Target, a DUF4287 domain-containing protein: MEGYQTQGGYSMNPKDMEKAIIRNLVDKTGRSLEQWLVVLRDTDLSRKRELKDYLKTVHGVGHFQAQTIVKFYFLD

Starting design, a 77-residue minibinder: SMLDDPNMTLEERIRNLRDSVPEFIKNAEEIIELIRRYRAAGGGEEGERLFAKIMRDTNLLGVLAAIMIYEVEPILQ

Predicted structure:
Amino acid sequence: MEGYQTQGGYSMNPKDMEKAIIRNLVDKTGRSLEQWLVVLRDTDLSRKRELKDYLKTVHGVGHFQAQTIVKFYFLD
Amino acid sequence: SMLDDPNMTLEERIRNLRDSVPEFIKNAEEIIELIRRYRAAGGGEEGERLFAKIMRDTNLLGVLAAIMIYEVEPILQ
Repeated sequence: MEGYQTQGGYSMNPKDMEKAIIRNLVDKTGRSLEQWLVVLRDTDLSRKRELKDYLKTVHGVGHFQAQTIVKFYFLD
Repeated sequence: SMLDDPNMTLEERIRNLRDSVPEFIKNAEEIIELIRRYRAAGGGEEGERLFAKIMRDTNLLGVLAAIMIYEVEPILQ
């Protein structure tokens, strides 16, 4: 099934959704994932909600991008 | 993943979905503006660039819709 064409349901798994967000991150936000992780590391914020709000309010990052960036920030 | 966090409360899930809606709409509106620019460009290198971006952003909008479905399903449980 090309590009996960649906037969009556969802066409993507969560990992593919994340890859799509990351692939478009520079275009949508001006920074790559790695660059955003550095930005977050330099804050004194440690909670998921605070980091998402910081990205959205201080940097104008969209909801979907902020969600993905913060997820990867908390992964090893 | 954040899309399937089993520890989210119902309230948190509804709030997350609510946060998704304005962003989805913003992305759709940006595509409409790109289409206007594409038609105004009348072809050429700018037209080709706009065409590629429109197709890429439209594909991404489909991804955002899929994410929102994953946000909705647990709420309906």

The site was mostly helical. Target Pro14, Met17, Ala20, Ile21 and Phe64 formed a nonpolar surface, covered by Val63, Leu64, Ala66, Ile67, Met68 and Tyr70 of binder helix 2. At its edge, target Asp27 and Lys28 paired with charges on the same helix. Binder helix 1 lay against target Gly62, His63 and Phe64. All structures here were computed, and every statement about binding came from a prediction, with nothing measured. Each mutant was built on and compared with the parent, the best design up to that point.

With p.Leu64Glu, predicted affinity for the target was about maintained. Binder Leu64, in helix 2, had rested against target Phe64, and the glutamate did too, perhaps because its methylene groups supplied enough nonpolar surface. The starting design remained the parent.

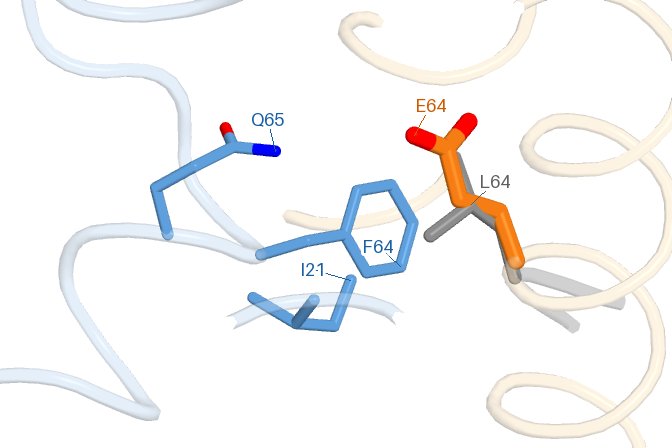
Binder p.Leu64Glu, with the old side chain gray, the new one orange, and target Ile21, Phe64 and Gln65 blue. Throughout, dashed lines are the polar contacts of just the one model drawn; the text goes by what most predictions agree on, which may be fewer bonds.

According to the prediction, p.Glu73Lys made the binder no better or worse at holding the target. Neither side chain at this helix 2 position had a steady target partner. The salt bridge from binder Arg56 to target Asp27 and the contact of binder Ala66 with target Met17 disappeared without evident cost. The mutation was not kept.

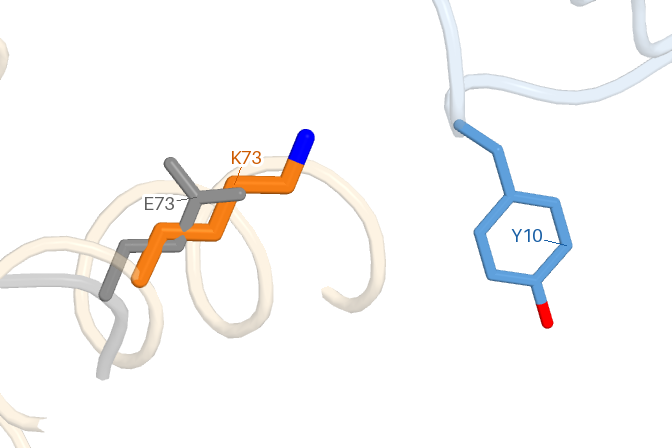
Binder p.Glu73Lys with target Tyr10.

The mutant carrying p.Glu23Trp fell far below the parent in predicted binding. Binder Glu23, in helix 1, had fitted against target Gly62, His63 and Phe64, where a loop met a helix. With tryptophan the binder could not be placed reliably, which suggested too little room for an indole ring.

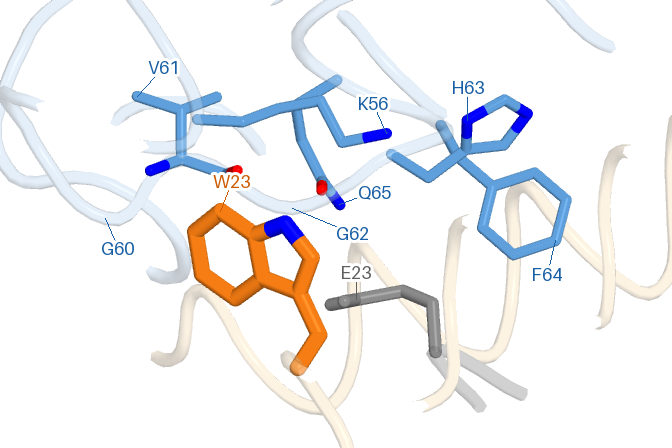
Binder p.Glu23Trp overlaid on the parent's pose, with target Gly62, His63 and Phe64.

For p.Glu23Phe, modelled binding deteriorated sharply. No dependable arrangement replaced the glutamate's contacts with target Gly62, His63 and Phe64. The two aromatic mutants together hinted that this position disfavored bulk, needed its carboxylate, or both.

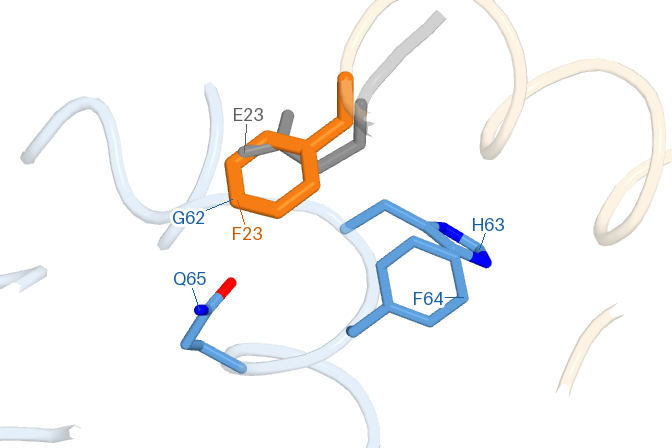
Binder p.Glu23Phe with target Gly62, His63, Phe64 and Gln65.

The computed verdict on p.Ala66Ser was greatly reduced binding. Binder Ala66, in helix 2, had touched target Met17, whereas the mutant's placement was uncertain. A hydroxyl may have been costly to bury against methionine, and serine also favors a helix less than alanine does.

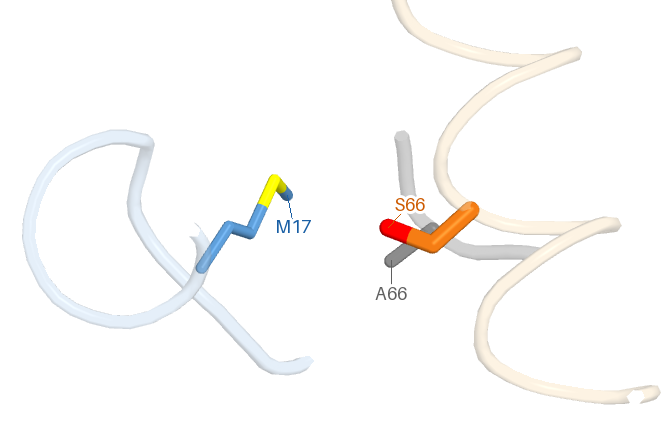
Binder p.Ala66Ser overlaid on the parent's pose, with target Met17.

Following p.Ser1Lys, predicted affinity decreased steeply. The binder's N-terminal serine had only grazed target Pro14, Glu18 and Lys71, and lysine found no lasting partner. Elsewhere, binder Glu23 gained hydrogen bonds to the target backbone and binder Glu30 paired with target Lys28. However, binder Leu3 left target Met17, and binder Asn16 and Ser20 lost hydrogen bonds to target Gln67 and His63, respectively. Those losses may have outweighed the gains.

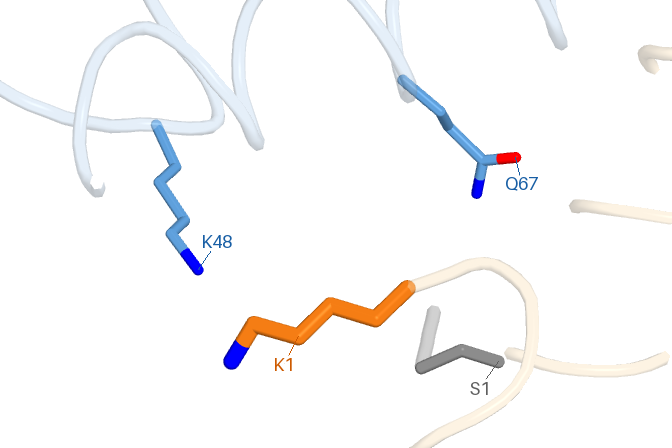
Binder p.Ser1Lys, the parent overlaid on the mutant's pose, with target Lys48 and Gln67.

According to the prediction, p.Leu3Lys/p.Phe24Tyr/p.Leu60Thr made the binder much worse at holding the target. Binder Leu3, in the N-terminal loop, had covered target Pro14 and Met17; binder Phe24, in helix 1, had brushed target Phe64; and binder Leu60, in helix 2, had leaned on target Asn24 and Lys28. No trustworthy complex emerged. Replacing both leucines with polar residues plausibly hurt, but no single mutation could be blamed.

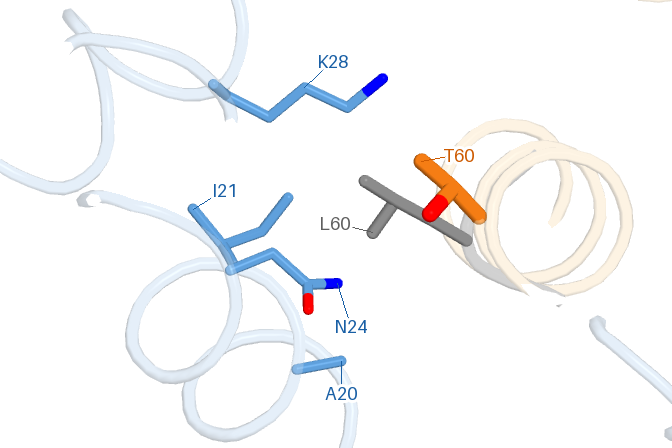
Binder p.Leu60Thr with target Ala20, Ile21, Asn24 and Lys28.

Carrying p.Met2Asp/p.Glu23Asp/p.Ile69Val, the binder underperformed the parent by a wide margin in modelled binding. Its loop residue Met2 had contacted target Lys71, its Glu23 had met target Gly62, His63 and Phe64, and its Ile69, in helix 2, had lacked a steady partner. The new complex was too uncertain to read, and the three effects could not be separated.

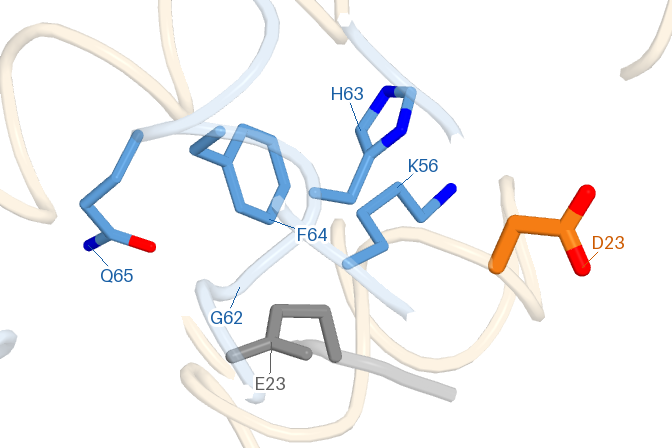
Binder p.Glu23Asp overlaid on the parent's pose, with target Gly62, His63 and Phe64.

For p.Leu64Phe, predicted binding persisted essentially unchanged. The new ring kept the leucine's contact with target Phe64 and also reached target Ile21, so extra nonpolar contact did not by itself bring a benefit. The parent was still the starting design.

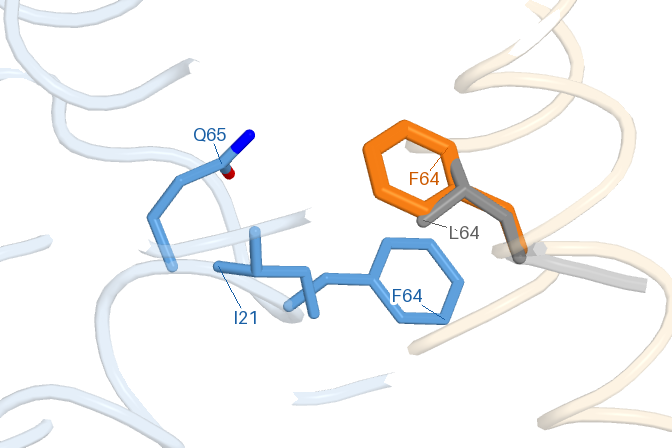
Binder p.Leu64Phe with target Ile21, Phe64 and Gln65.

The computed verdict on p.Glu23Asp alone was improved binding. Aspartate stayed against target Gly62 and His63, gave up the contact with target Phe64, and accepted a hydrogen bond from the backbone of target His63. Nearby, binder Ser20 traded its hydrogen bond to that histidine for packing, and binder Asp19 eased away from it. Being one methylene shorter probably placed the carboxylate better against the backbone. This mutant became the parent, and it implied that the earlier triple had suffered from its other mutations or from the combination.

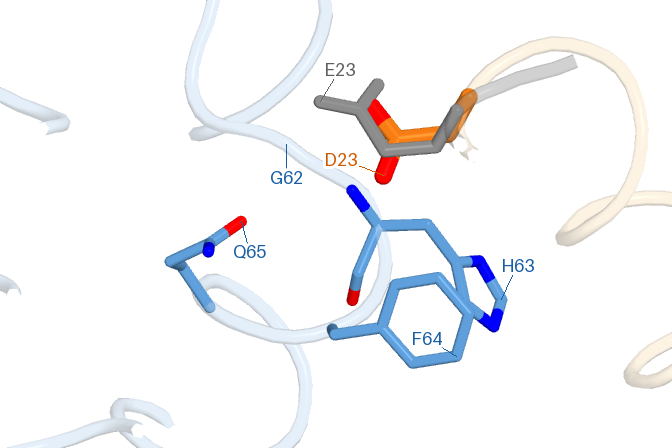
Binder p.Glu23Asp with target Gly62, His63, Phe64 and Gln65.

Following p.Met2Glu, predicted affinity dropped far below that of the new parent. Binder Met2 had lain against target Lys71. Glutamate might in principle have paired with that lysine, but the mutant had no reliable placement. Lost methionine packing was a possible cause in this parent, though the contacts could not confirm it.

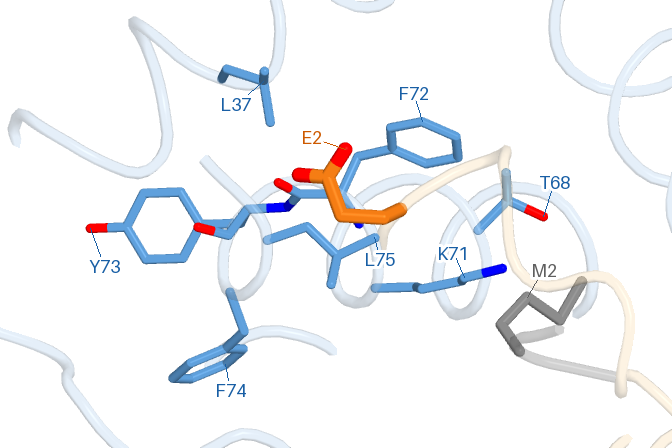
Binder p.Met2Glu overlaid on the parent's pose, with target Thr68, Lys71 and Phe72.

According to the prediction, p.Asp19Ile/p.Asn27Gln/p.Tyr70Met left the binder far worse at holding the target. In binder helix 1, Asp19 had lightly touched target Lys56 and His63, and isoleucine settled against the histidine. Binder Asn27 had hydrogen-bonded to target Lys28, which glutamine only skimmed. In binder helix 2, Met70 covered target Pro14 and Met17 as tyrosine had. Binder Ser20 regained its hydrogen bond, but binder Asp5 lost a salt bridge to target Lys48 and binder Ile69 left target Tyr10. The cost could not be assigned to one mutation.

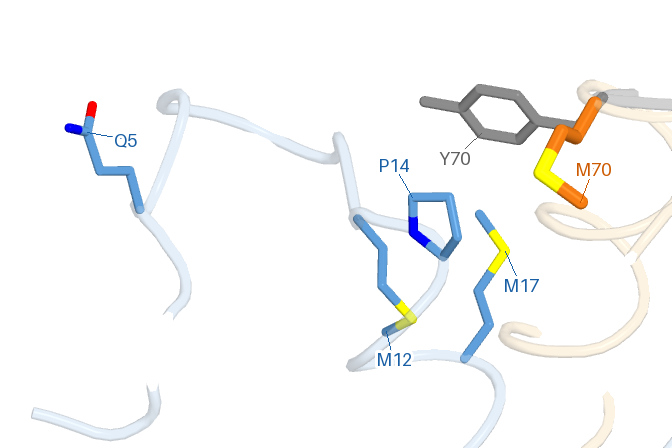
Binder p.Tyr70Met with target Gln5, Met12, Pro14 and Met17.

The mutant carrying p.Pro22Lys outperformed the parent in predicted binding. Neither residue made steady contact with the target. Along helix 1, however, binder Glu12 gained a salt bridge to target Arg49, and binder Asp19 paired with target Lys56 and returned to target His63, against which binder Ser20 stopped packing. Proline lacks the amide hydrogen that helical bonding uses, so its removal may have let the helix sit better. The mutation was carried forward alongside p.Glu23Asp.

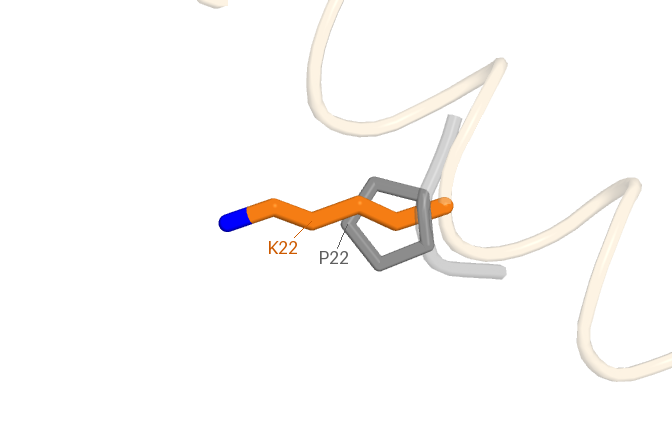
Binder p.Pro22Lys, with no target residue near enough to draw.

For p.Met2Thr/p.Asp5Tyr/p.Glu12Tyr, modelled binding stayed about the same. Binder Met2 had by now only brushed target Glu18 and Lys71, while binder Asp5 in the loop and Glu12 in helix 1 had formed salt bridges with target Lys48 and Arg49. None of the replacements held a target contact, so these outlying salt bridges seemed to contribute little. The parent was retained.

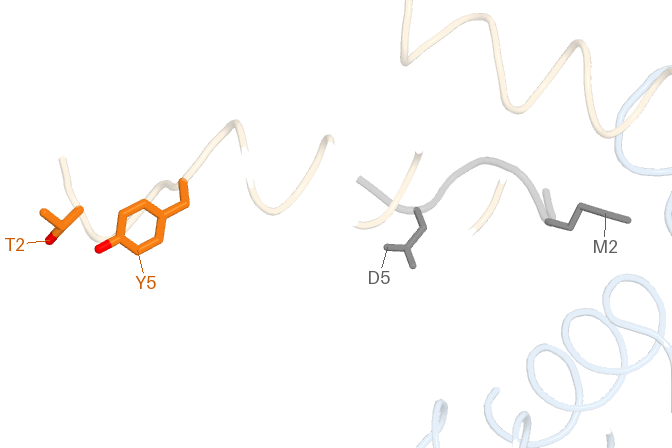
Binder p.Met2Thr/p.Asp5Tyr, the parent overlaid on the mutant's pose, with no target residue near enough to draw.

The computed verdict on p.Arg56Lys was essentially unchanged binding. Binder Arg56, in helix 2, had formed a salt bridge with target Asp27, whereas lysine made only glancing contact with target Asn24 and Asp27. The pairing of binder Glu12 with target Arg49 also lapsed. Both bridges again looked dispensable, and the mutation was not kept.

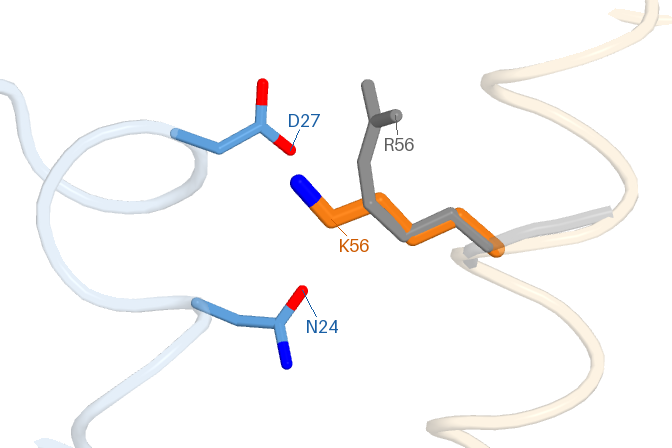
Binder p.Arg56Lys with target Asn24 and Asp27.

Following p.Met2Glu/p.Leu64Glu/p.Ala66Val, predicted affinity increased. Binder Glu2 lacked even the methionine's light contacts, and binder Glu64 stayed on target Phe64. Binder Val66 rested on target Met17, where alanine had touched target Gly9 and Met17. Binder Leu60 reached target Ile21 and binder Tyr70 hydrogen-bonded to the backbone of target Met12, while polar links to target Lys28 and Lys48 were lost. Valine may have suited the methionine surface, but it was never tested alone. Since p.Met2Glu by itself had been very costly in an earlier parent, its effect apparently depended on context. All three mutations were carried forward.

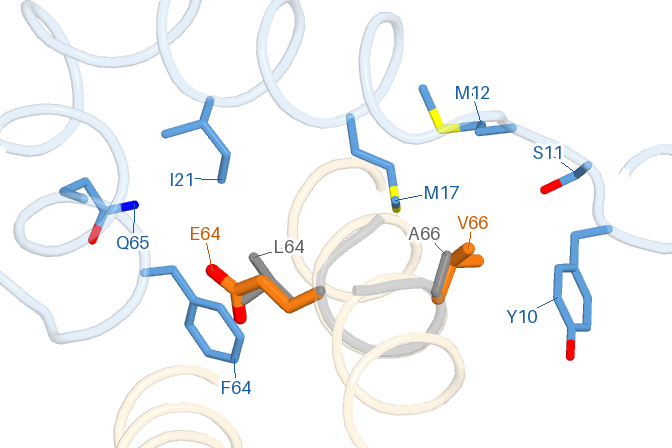
Binder p.Leu64Glu/p.Ala66Val with target Met12, Met17, Ile21 and Phe64.

According to the prediction, p.Glu30Met made no real difference to the binder's hold on the target. Binder Glu30, in helix 1, had only just reached target Lys28, and methionine had no steady partner, so little seemed to be at stake there. The parent stood.

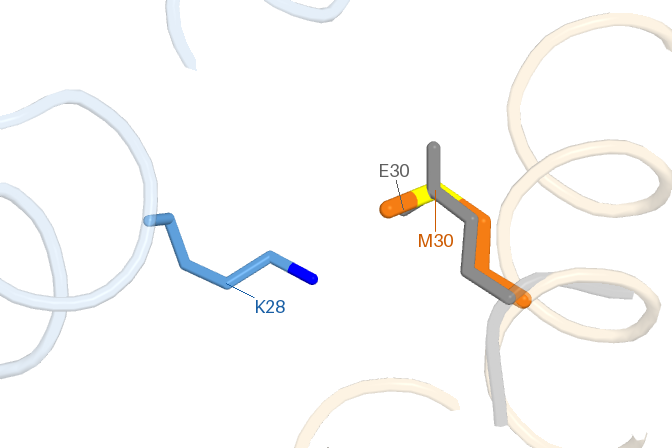
Binder p.Glu30Met with target Lys28.

The mutant carrying p.Glu64Trp greatly underperformed the parent in predicted binding. Tryptophan kept the glutamate's contact with target Phe64 and added target Lys28, which regained its links to binder Asn27 and Asp57. But binder Leu60 and Ile67 both lost target Ile21, and binder Glu71 lost a hydrogen bond to target Gln67. Leucine, glutamate and phenylalanine had all been tolerated here, so the larger indole may have wedged helix 2 away from the nonpolar surface.

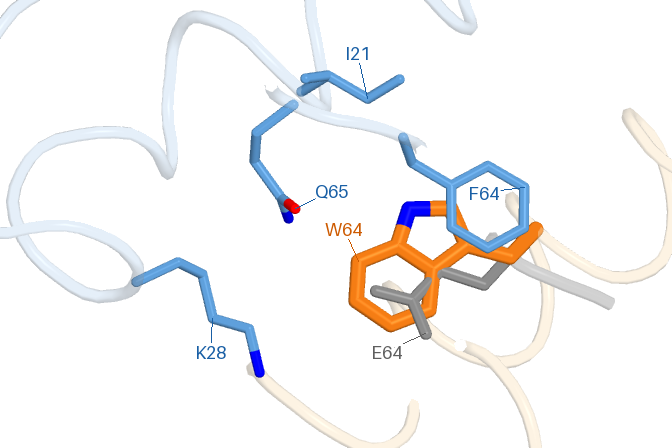
Binder p.Glu64Trp with target Ile21, Lys28, Phe64 and Gln65.

The best design overall carried p.Met2Glu/p.Pro22Lys/p.Glu23Asp/p.Leu64Glu/p.Ala66Val. Its predicted binding was far better than that of the starting design, and its interface was modelled with confidence.

Final sequence: SELDDPNMTLEERIRNLRDSVKDFIKNAEEIIELIRRYRAAGGGEEGERLFAKIMRDTNLLGVEAVIMIYEVEPILQ

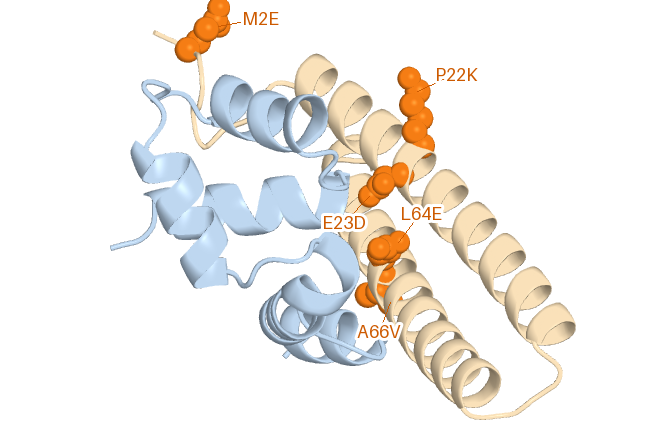
The final complex, with the target pale blue, the binder pale orange, and side chains that differ from the start as orange spheres.

Taken together, the predictions favored a nonpolar face on binder helix 2, with Leu60, Val63, Val66, Ile67, Met68 and Tyr70 spread over target Pro14, Met17, Ala20, Ile21 and Phe64, although most of these positions were never mutated singly. Binder position 66 suited a small nonpolar residue and fared badly with serine. Binder position 64 accepted aliphatic, acidic or phenyl side chains, but not tryptophan.

On binder helix 1, the predictions favored a short carboxylate at position 23, which in the final model accepted hydrogen bonds from the backbone of target His63 and Phe64. Aromatic residues there were strongly disfavored, and lysine was preferred to proline at neighboring position 22. Polar binder residues Asn16, Asp19 and Ser20 surrounded target His63, with the aspartate also bridging to target Lys56. Several outlying salt bridges could be given up at little predicted cost, whereas mutations at the binder's N-terminus were risky despite its sparse contacts. New contacts at the rim did not appear to repay lost packing on target Met17 or Ile21.